Designing a minibinder against an exosome subunit

The site on this exosome subunit posed a problem of mixed chemistry. Leucines and an isoleucine lay among acidic and amide side chains, so a binder had to cover the greasy groups without stranding their polar neighbors away from water.

Target sequence: MTFALQRQSMGILHVHAAATAHELQDIDLVTQALEWLTETEWNVDMTTSYHGPRVAMLSTQIKKNKQIESFVEKLKPHHDTILSELDARLDEDNVIHLRLNLESVIGQKVELISSTDSYPVIKIRIKLAVYPGQEVKSIAAEIFG

Starting binder, 63 residues: SIDSVSDEELKRMIYRPLQGILDASGGKPPKIARKYARHAQRLAERAGLDDPEIEAMLRRAIQ

Backbone model:
């Protein structure tokens, strides 16, 4: 297919983002902050916990090249960290896993979380475009190098 | 409801977003951050939270 000869948004096929927000937070404001982060519309699914307060399950996909480029640019303060930790973050399906601080995004600050305790997180999955003959780590270095 | 959440959980729900807002703003916080700070203020009032650190953070975030 001829589009394989063209770069797909810096070697990225798509980005999936998911978060959980507590019912006592302003879900509309949290969603607006998330829309700033990804420049996409987010799906909101309210659920009821048997033993606690309700939570919102929030998710989106970033597929458009300009939106992917904007998202990678917002990660710029963390590019070196992502590369240095690539072995731990990259899985066998060519997906890079990141965790961002949900609460920092409300203030339009992108903060990478290296631990999962105590922080509400945005889970990020970056699916890399790896074609025959390409090395996935080289593609990641072009994106974040 | 607010009664089903401990004071410590409420403080985290208020404190952590305000900390993120203040860390990111540098000067003038974004409009959405100020709206969230006003929401956080209403939560603290409803819960009867009396925490000087949170009050100071709210003042900085709302201005």
């Amino acid at each position: 297919m001829t589009f394989a000869l063209q770069r797909q948004s810096m070697g990225i096929l798509h980005v999936h983002a998911a978060a959980t927000a507590h019912e006592l937070q302003d879900i509309d404001l949290v969603t607006q902050a998330l829309e700033w982060l990804t420049e996409t519309e987010w799906n909101v699914d309210m659920t009821t916990s048997y033993h606690g307060p309700r939570v919102a399950m929030l998710s989106t996909q970033i597929k458009k090249n300009k939106q992917i480029e904007s998202f990678v640019e917002k990660l710029k303060p963390h590019h070196d960290t992502i590369l240095s930790e690539l072995d731990a973050r990259l899985d066998e399906d060519n997906v890079i896993h990141l965790r961002l601080n949900l609460e920092s995004v409300i203030g339009q600050k992108v903060e990478l979380i290296s631990s999962t305790d105590s922080y509400p997180v945005i889970k990020i999955r970056i699916k890399l475009a790896v074609y025959p003959g390409q090395e996935v780590k080289s593609i990641a270095a072009e994106i974040f190098g | 409801s607010i009664d089903s959440v401990s004071d410590e959980e409420l403080k985290r729900m208020i404190y952590r977003p305000l900390q993120g807002i203040l860390d990111a703003s540098g000067g003038k916080p974004p409009k959405i951050a100020r709206k969230y700070a006003r929401h956080a203020q209403r939560l603290a009032e409803r819960a009867g939270l009396d925490d000087p650190e949170i009050e100071a953070m709210l003042r900085r975030a709302i201005q």

The binder met the site mainly through its first two helices. Every structure and binding outcome here was computed, and none was measured. Each mutant was made from the working design, meaning the best so far, which at first was the starting binder.

1. The first mutant combined P17->N and D23->Y in helix 1. P17 had rested on target E103 and I106, while D23 had only grazed target K109. With both replacements, the complex was predicted to be less stable. No reliable binding arrangement emerged. A polar amide may have suited the isoleucine poorly, but the two effects could not be separated.

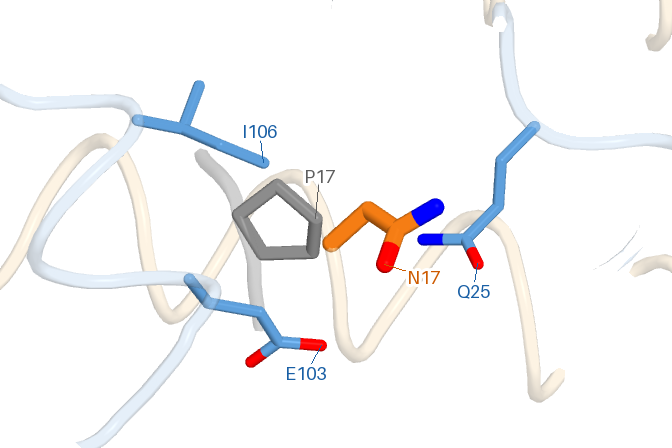
P17->N is shown near target Q25, E103 and I106, with the old side chain gray, the new one orange and target residues blue. Only one of the repeated predictions is pictured each time, with dashes for its possible hydrogen bonds; the text goes by what most predictions agree on, which may be fewer bonds.

2. Next came I21->Q in helix 1 and L43->W in helix 2. I21 had lain against target I106 and G107, and L43 had brushed target L24. The pair weakened predicted binding, and the binder's placement became uncertain. Lost hydrophobic contact at position 21 or excess bulk at 43 could have been responsible.

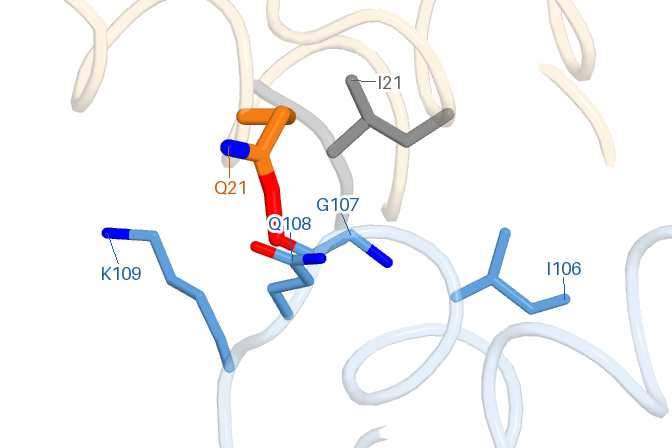
I21->Q is shown near target I106, G107, Q108 and K109.

3. Consider M13->Y, at a helix 1 methionine that had touched target H22 and L24. It made little difference to predicted binding. Tyrosine kept both partners and added target Q25, which binder Y36 now reached too. The extra contacts brought no evident benefit, and methionine stayed.

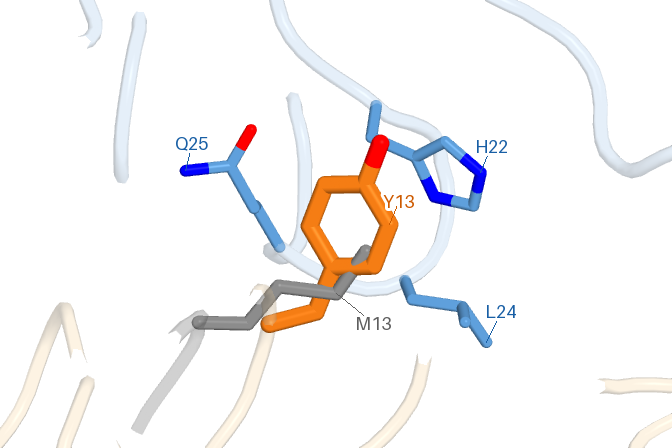
M13->Y is shown with target H22, L24 and Q25.

4. G20->R replaced a helix 1 glycine that had scarcely reached target E103, G107 and K109. With arginine in place, the binder was expected to underperform the working design. No dependable bound structure was found. Despite the nearby glutamate, a long, charged side chain probably did not fit.

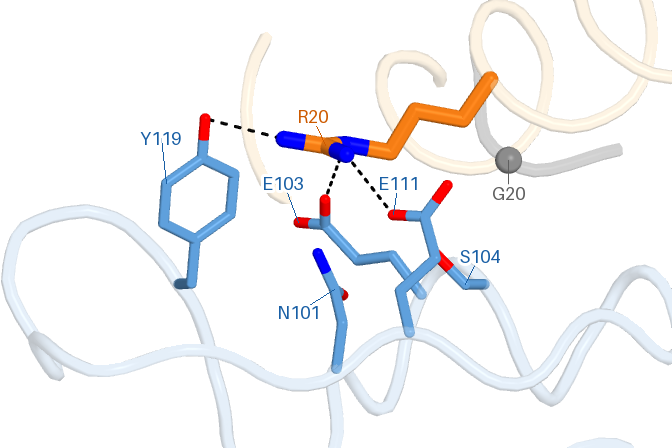
G20->R is shown among target N101, E103, S104, E111 and Y119.

5. V5->I, in the binder's opening loop, was paired with L43->I. Both old residues had met target L24, though L43 only faintly. The change hurt modelled binding and left the docking unresolved. Both replacements preserved hydrophobic character, which suggested a problem of shape at one or both positions.

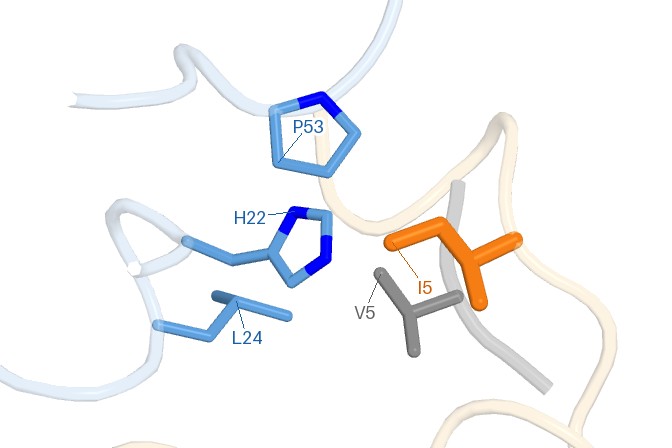
V5->I is shown beside target H22, L24 and P53.

6. G20->A accompanied H39->Y. The glycine had made only glancing contacts, whereas H39 in helix 2 had hydrogen-bonded to the backbone of target L24 and D26 and leaned on Q25 and D26. The predicted interface was worse than that of the working design. Its geometry was unreliable. Tyrosine probably could not reproduce histidine's hydrogen bonds, although neither replacement was tried alone.

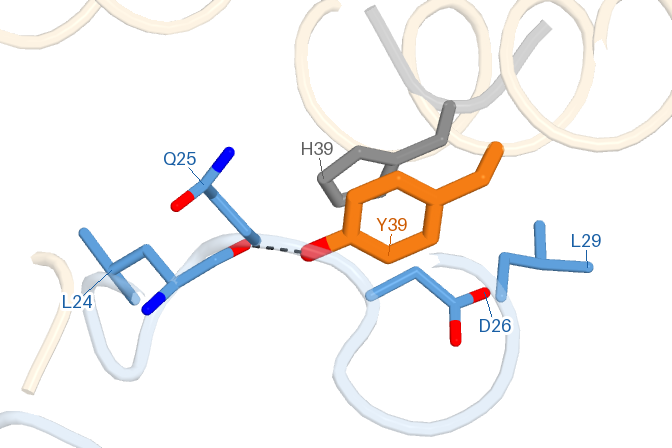
H39->Y is shown with target L24, Q25, D26 and L29.

7. P17->S changed only the proline that had sat against target E103 and I106. Once the binder acquired serine, the complex was expected to be less stable. The binder could not be placed with confidence. Serine is small, so polarity or the loss of the ring's nonpolar surface seemed a likelier cause than crowding.

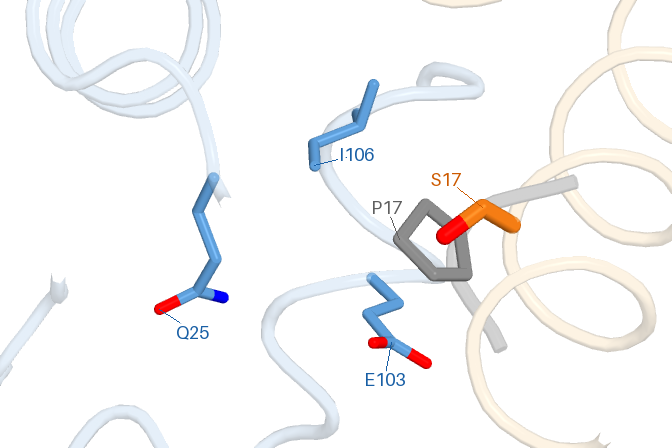
P17->S is shown near target Q25, E103 and I106.

8. I32->L altered a helix 2 residue that had nestled against target L29, Q32 and A33. It left predicted binding essentially unchanged. Leucine met the same partners, suggesting that this patch accepted either branching pattern. The working design kept isoleucine.

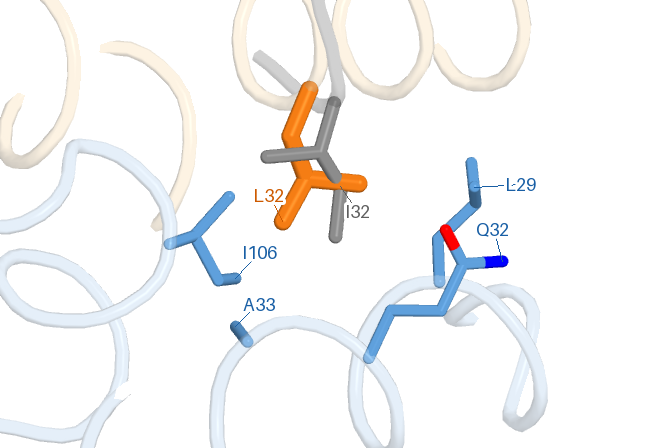
I32->L is shown with target L29, Q32, A33 and I106.

9. Take M13->L together with Y36->G. M13 had contacted target H22 and L24, and Y36 in helix 2 had covered target I106. The pair hurt predicted binding, and no trustworthy complex emerged. Glycine removed an aromatic ring and tends to loosen helices, making it a plausible but unproven cause.

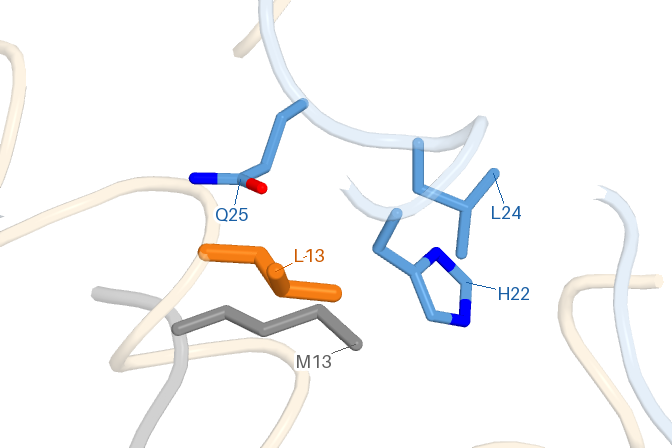
M13->L is shown beside target H22, L24 and Q25.

10. Y36->M exchanged the same tyrosine over target I106 for a flexible, nonpolar chain. With it in place, the modelled binder fell short of the working design. Its contacts could not be assigned reliably. Hydrophobicity alone was apparently insufficient here, and a flat ring or a polar group may have mattered.

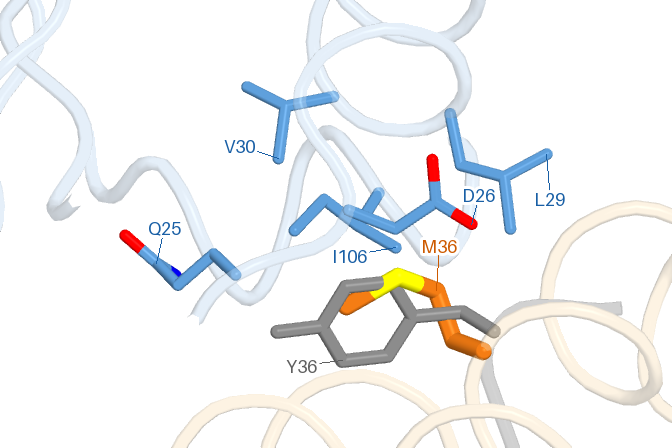
Y36->M is shown among target Q25, D26, L29, V30 and I106.

11. L43->Y replaced the leucine that had lightly touched target L24. The change hurt predicted binding and gave no convincing bound arrangement. Since this replacement came alone, it suggested that even a marginal contact position could have little room for a large aromatic ring.

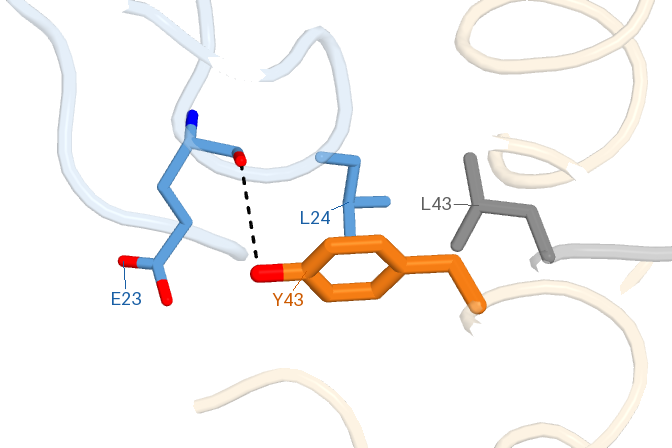
L43->Y is shown next to target E23 and L24.

12. G20->V returned to the glycine that had skimmed target E103, G107 and K109. The predicted interface was better than that of the working design. Valine settled against target S104, probably filling a gap with a compact, nonpolar group where arginine had been too long or too polar. This mutant became the working design.

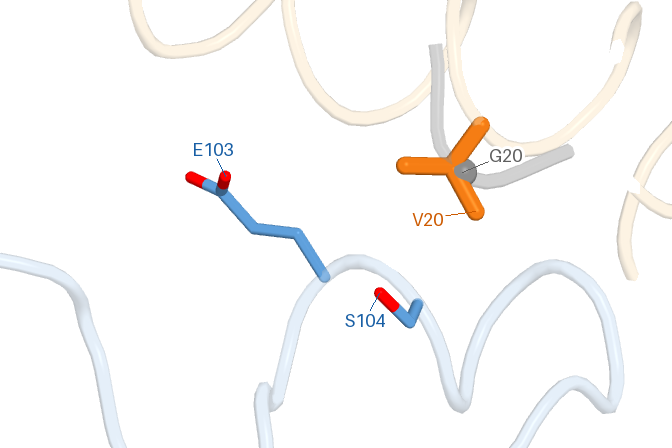
G20->V is shown with target E103 and S104.

13. P17->A was combined with V20->R. In the working design, P17 had touched target E103, and V20 had touched target S104. With both replacements, the complex was computed to be less stable. No clear binding mode remained. Arginine was the likelier cause, having already fared poorly alone at this position.

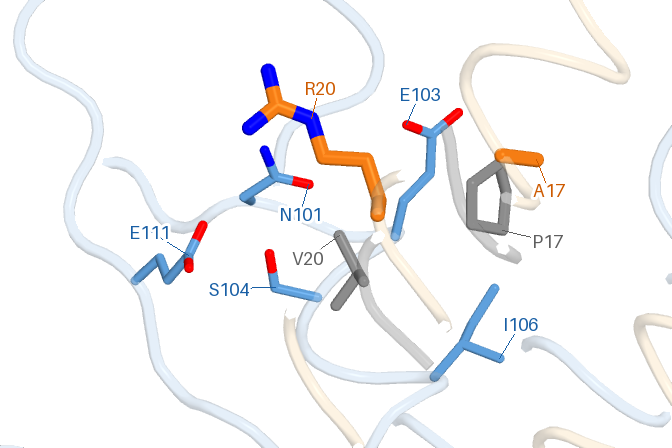
V20->R and P17->A are shown among target N101, E103, S104, I106 and E111.

14. P17->K put a positive charge where proline had met target E103. It greatly weakened predicted binding. There was no credible structure in which to look for a salt bridge. The space may have been too tight for lysine, whatever the attraction between the charges.

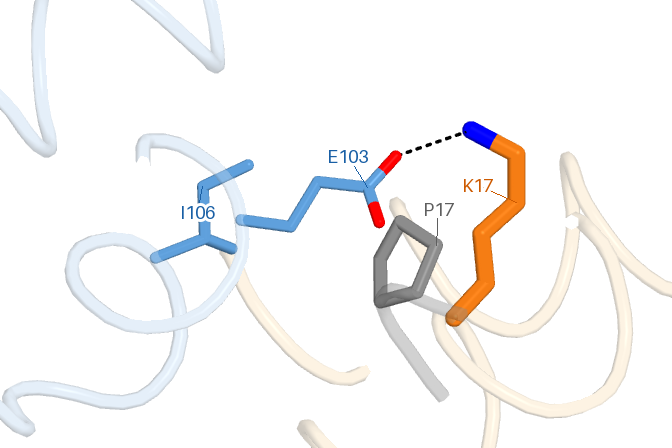
P17->K is shown beside target E103 and I106.

15. Now consider P17->Y, at the same proline against target E103. It hurt modelled binding severely, leaving the binder's position in doubt. Together with the lysine and serine results, this suggested that the position tolerated neither bulk nor polarity well.

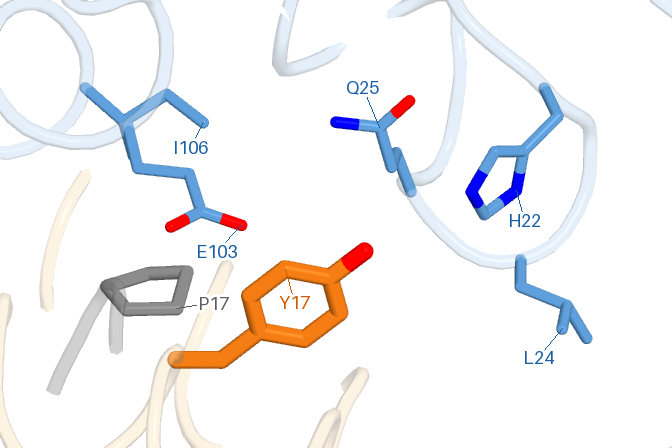
P17->Y is shown among target H22, L24, Q25, E103 and I106.

16. Y36->H replaced a tyrosine that by then lay against target Q25, L29 and I106. With histidine in place, the binder was predicted to roughly match the working design. H36 kept the L29 contact and hydrogen-bonded to target D26, and the binder shifted. Its R16 formed a salt bridge with target E103, while its V5 and I21 reached target H22 and L29, respectively. Binder P17, V20 and A24 lost their respective contacts with target E103, S104 and K109. Gains and losses apparently balanced, and tyrosine was retained.

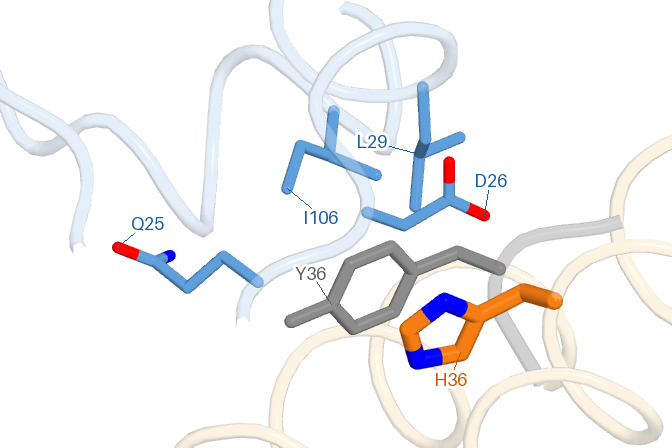
Y36->H is shown with target Q25, D26, L29 and I106.

17. S4->W in the opening loop came with K35->M in helix 2. S4 had grazed target P53, and K35 had rested on target L29. The change hurt predicted binding. Yet tryptophan lay against target L24 and P53, and methionine still touched target L29, so the contacts did not explain the decline.

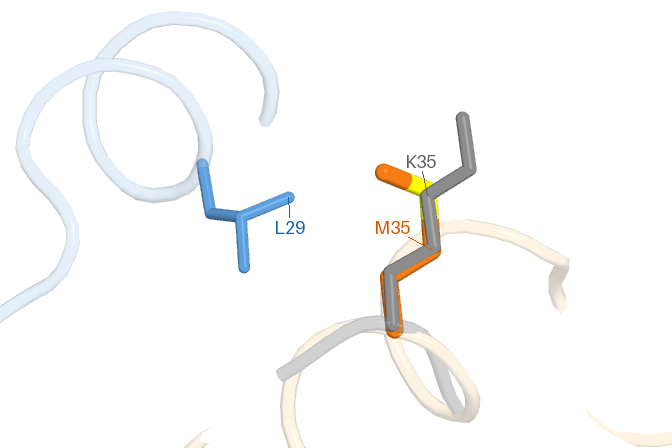
K35->M is shown next to target L29.

18. M13->Y was paired with P17->W. M13 had contacted target H22 and L24, and P17 had contacted target E103. The predicted interface was far worse than that of the working design. No reliable docking was obtained. Because M13->Y had been neutral in the starting binder, crowding by tryptophan was the likelier explanation.

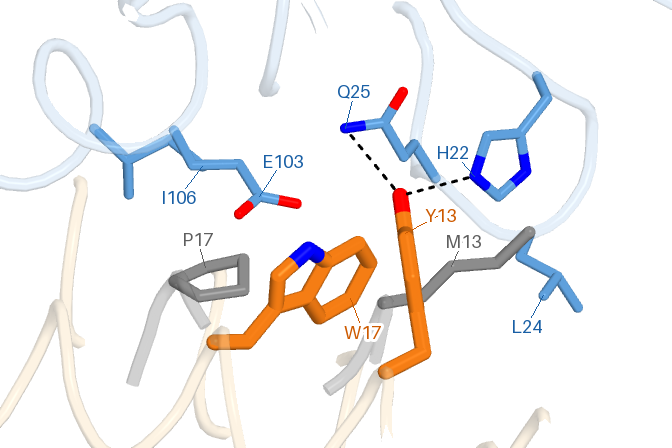
M13->Y and P17->W are shown among target H22, L24, Q25, E103 and I106.

19. P17->A was paired with A40->L in helix 2. P17 had rested on target E103, while A40 had made no consistent target contact. With both replacements, the complex was predicted to be far more stable. A17 still touched target E103, and L40 still had no regular partner on the target. Binder R16 gained a salt bridge to target E103 and a contact with P120, binder A24 reached target S104, and binder M13 lost target H22. Alanine may have regularized helix 1 by restoring the backbone NH that proline lacks, and leucine may have improved the binder's internal packing. Neither was tried alone, so the credit belonged to the pair, and both were carried forward.

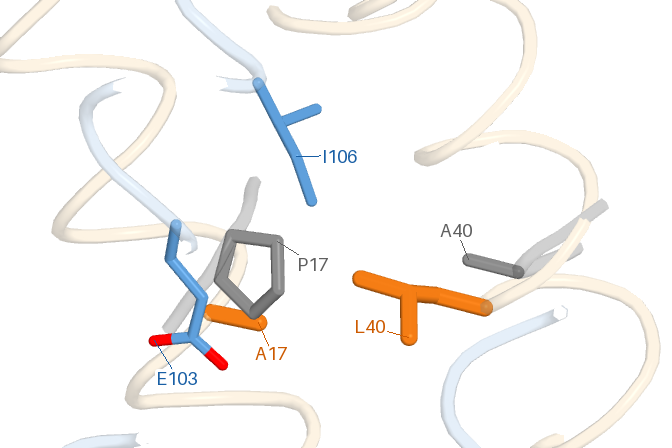
P17->A and A40->L are shown with target E103 and I106.

The best design overall carried P17->A, G20->V and A40->L. It was predicted to bind far better than the starting binder, with a confidently modelled interface.

Final sequence: SIDSVSDEELKRMIYRALQVILDASGGKPPKIARKYARHLQRLAERAGLDDPEIEAMLRRAIQ

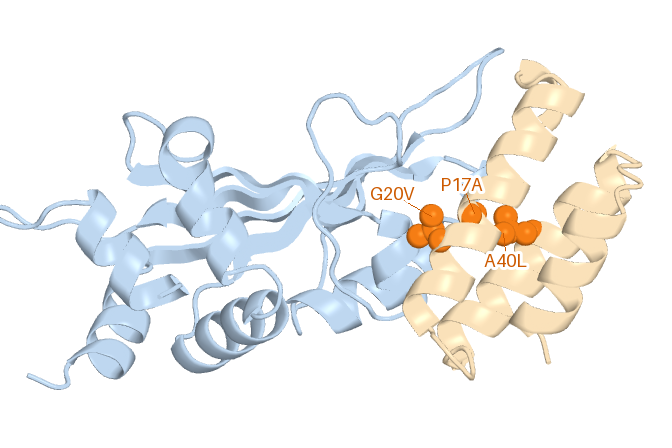
The whole final complex is shown with the target pale blue, the binder pale orange and the side chains that differ from the start as orange spheres.

On helix 1, the predictions favored compact, nonpolar side chains facing the target: alanine at 17 against target E103, valine at 20 against target E103, S104 and Y119, and isoleucine at 21 against target I106. The positive partner for target E103 came from binder R16, whereas designs with positive charges at 17 or 20 fared worse.

On helix 2, they favored isoleucine or leucine at 32 over target L29, and a ring capable of hydrogen bonding at 36, either tyrosine or histidine. In the final model, binder Y36 and H39 bonded to the backbone of target Q25 and L24, respectively, while binder I2, V5, M13 and L43 gathered around target L24. Leucine at binder position 40 was favored in company with alanine at 17. The clearest things to avoid in the binder, by these predictions, were bulky or polar residues at 17, arginine at 20, loss of the ring at 36 and a large aromatic side chain at 43.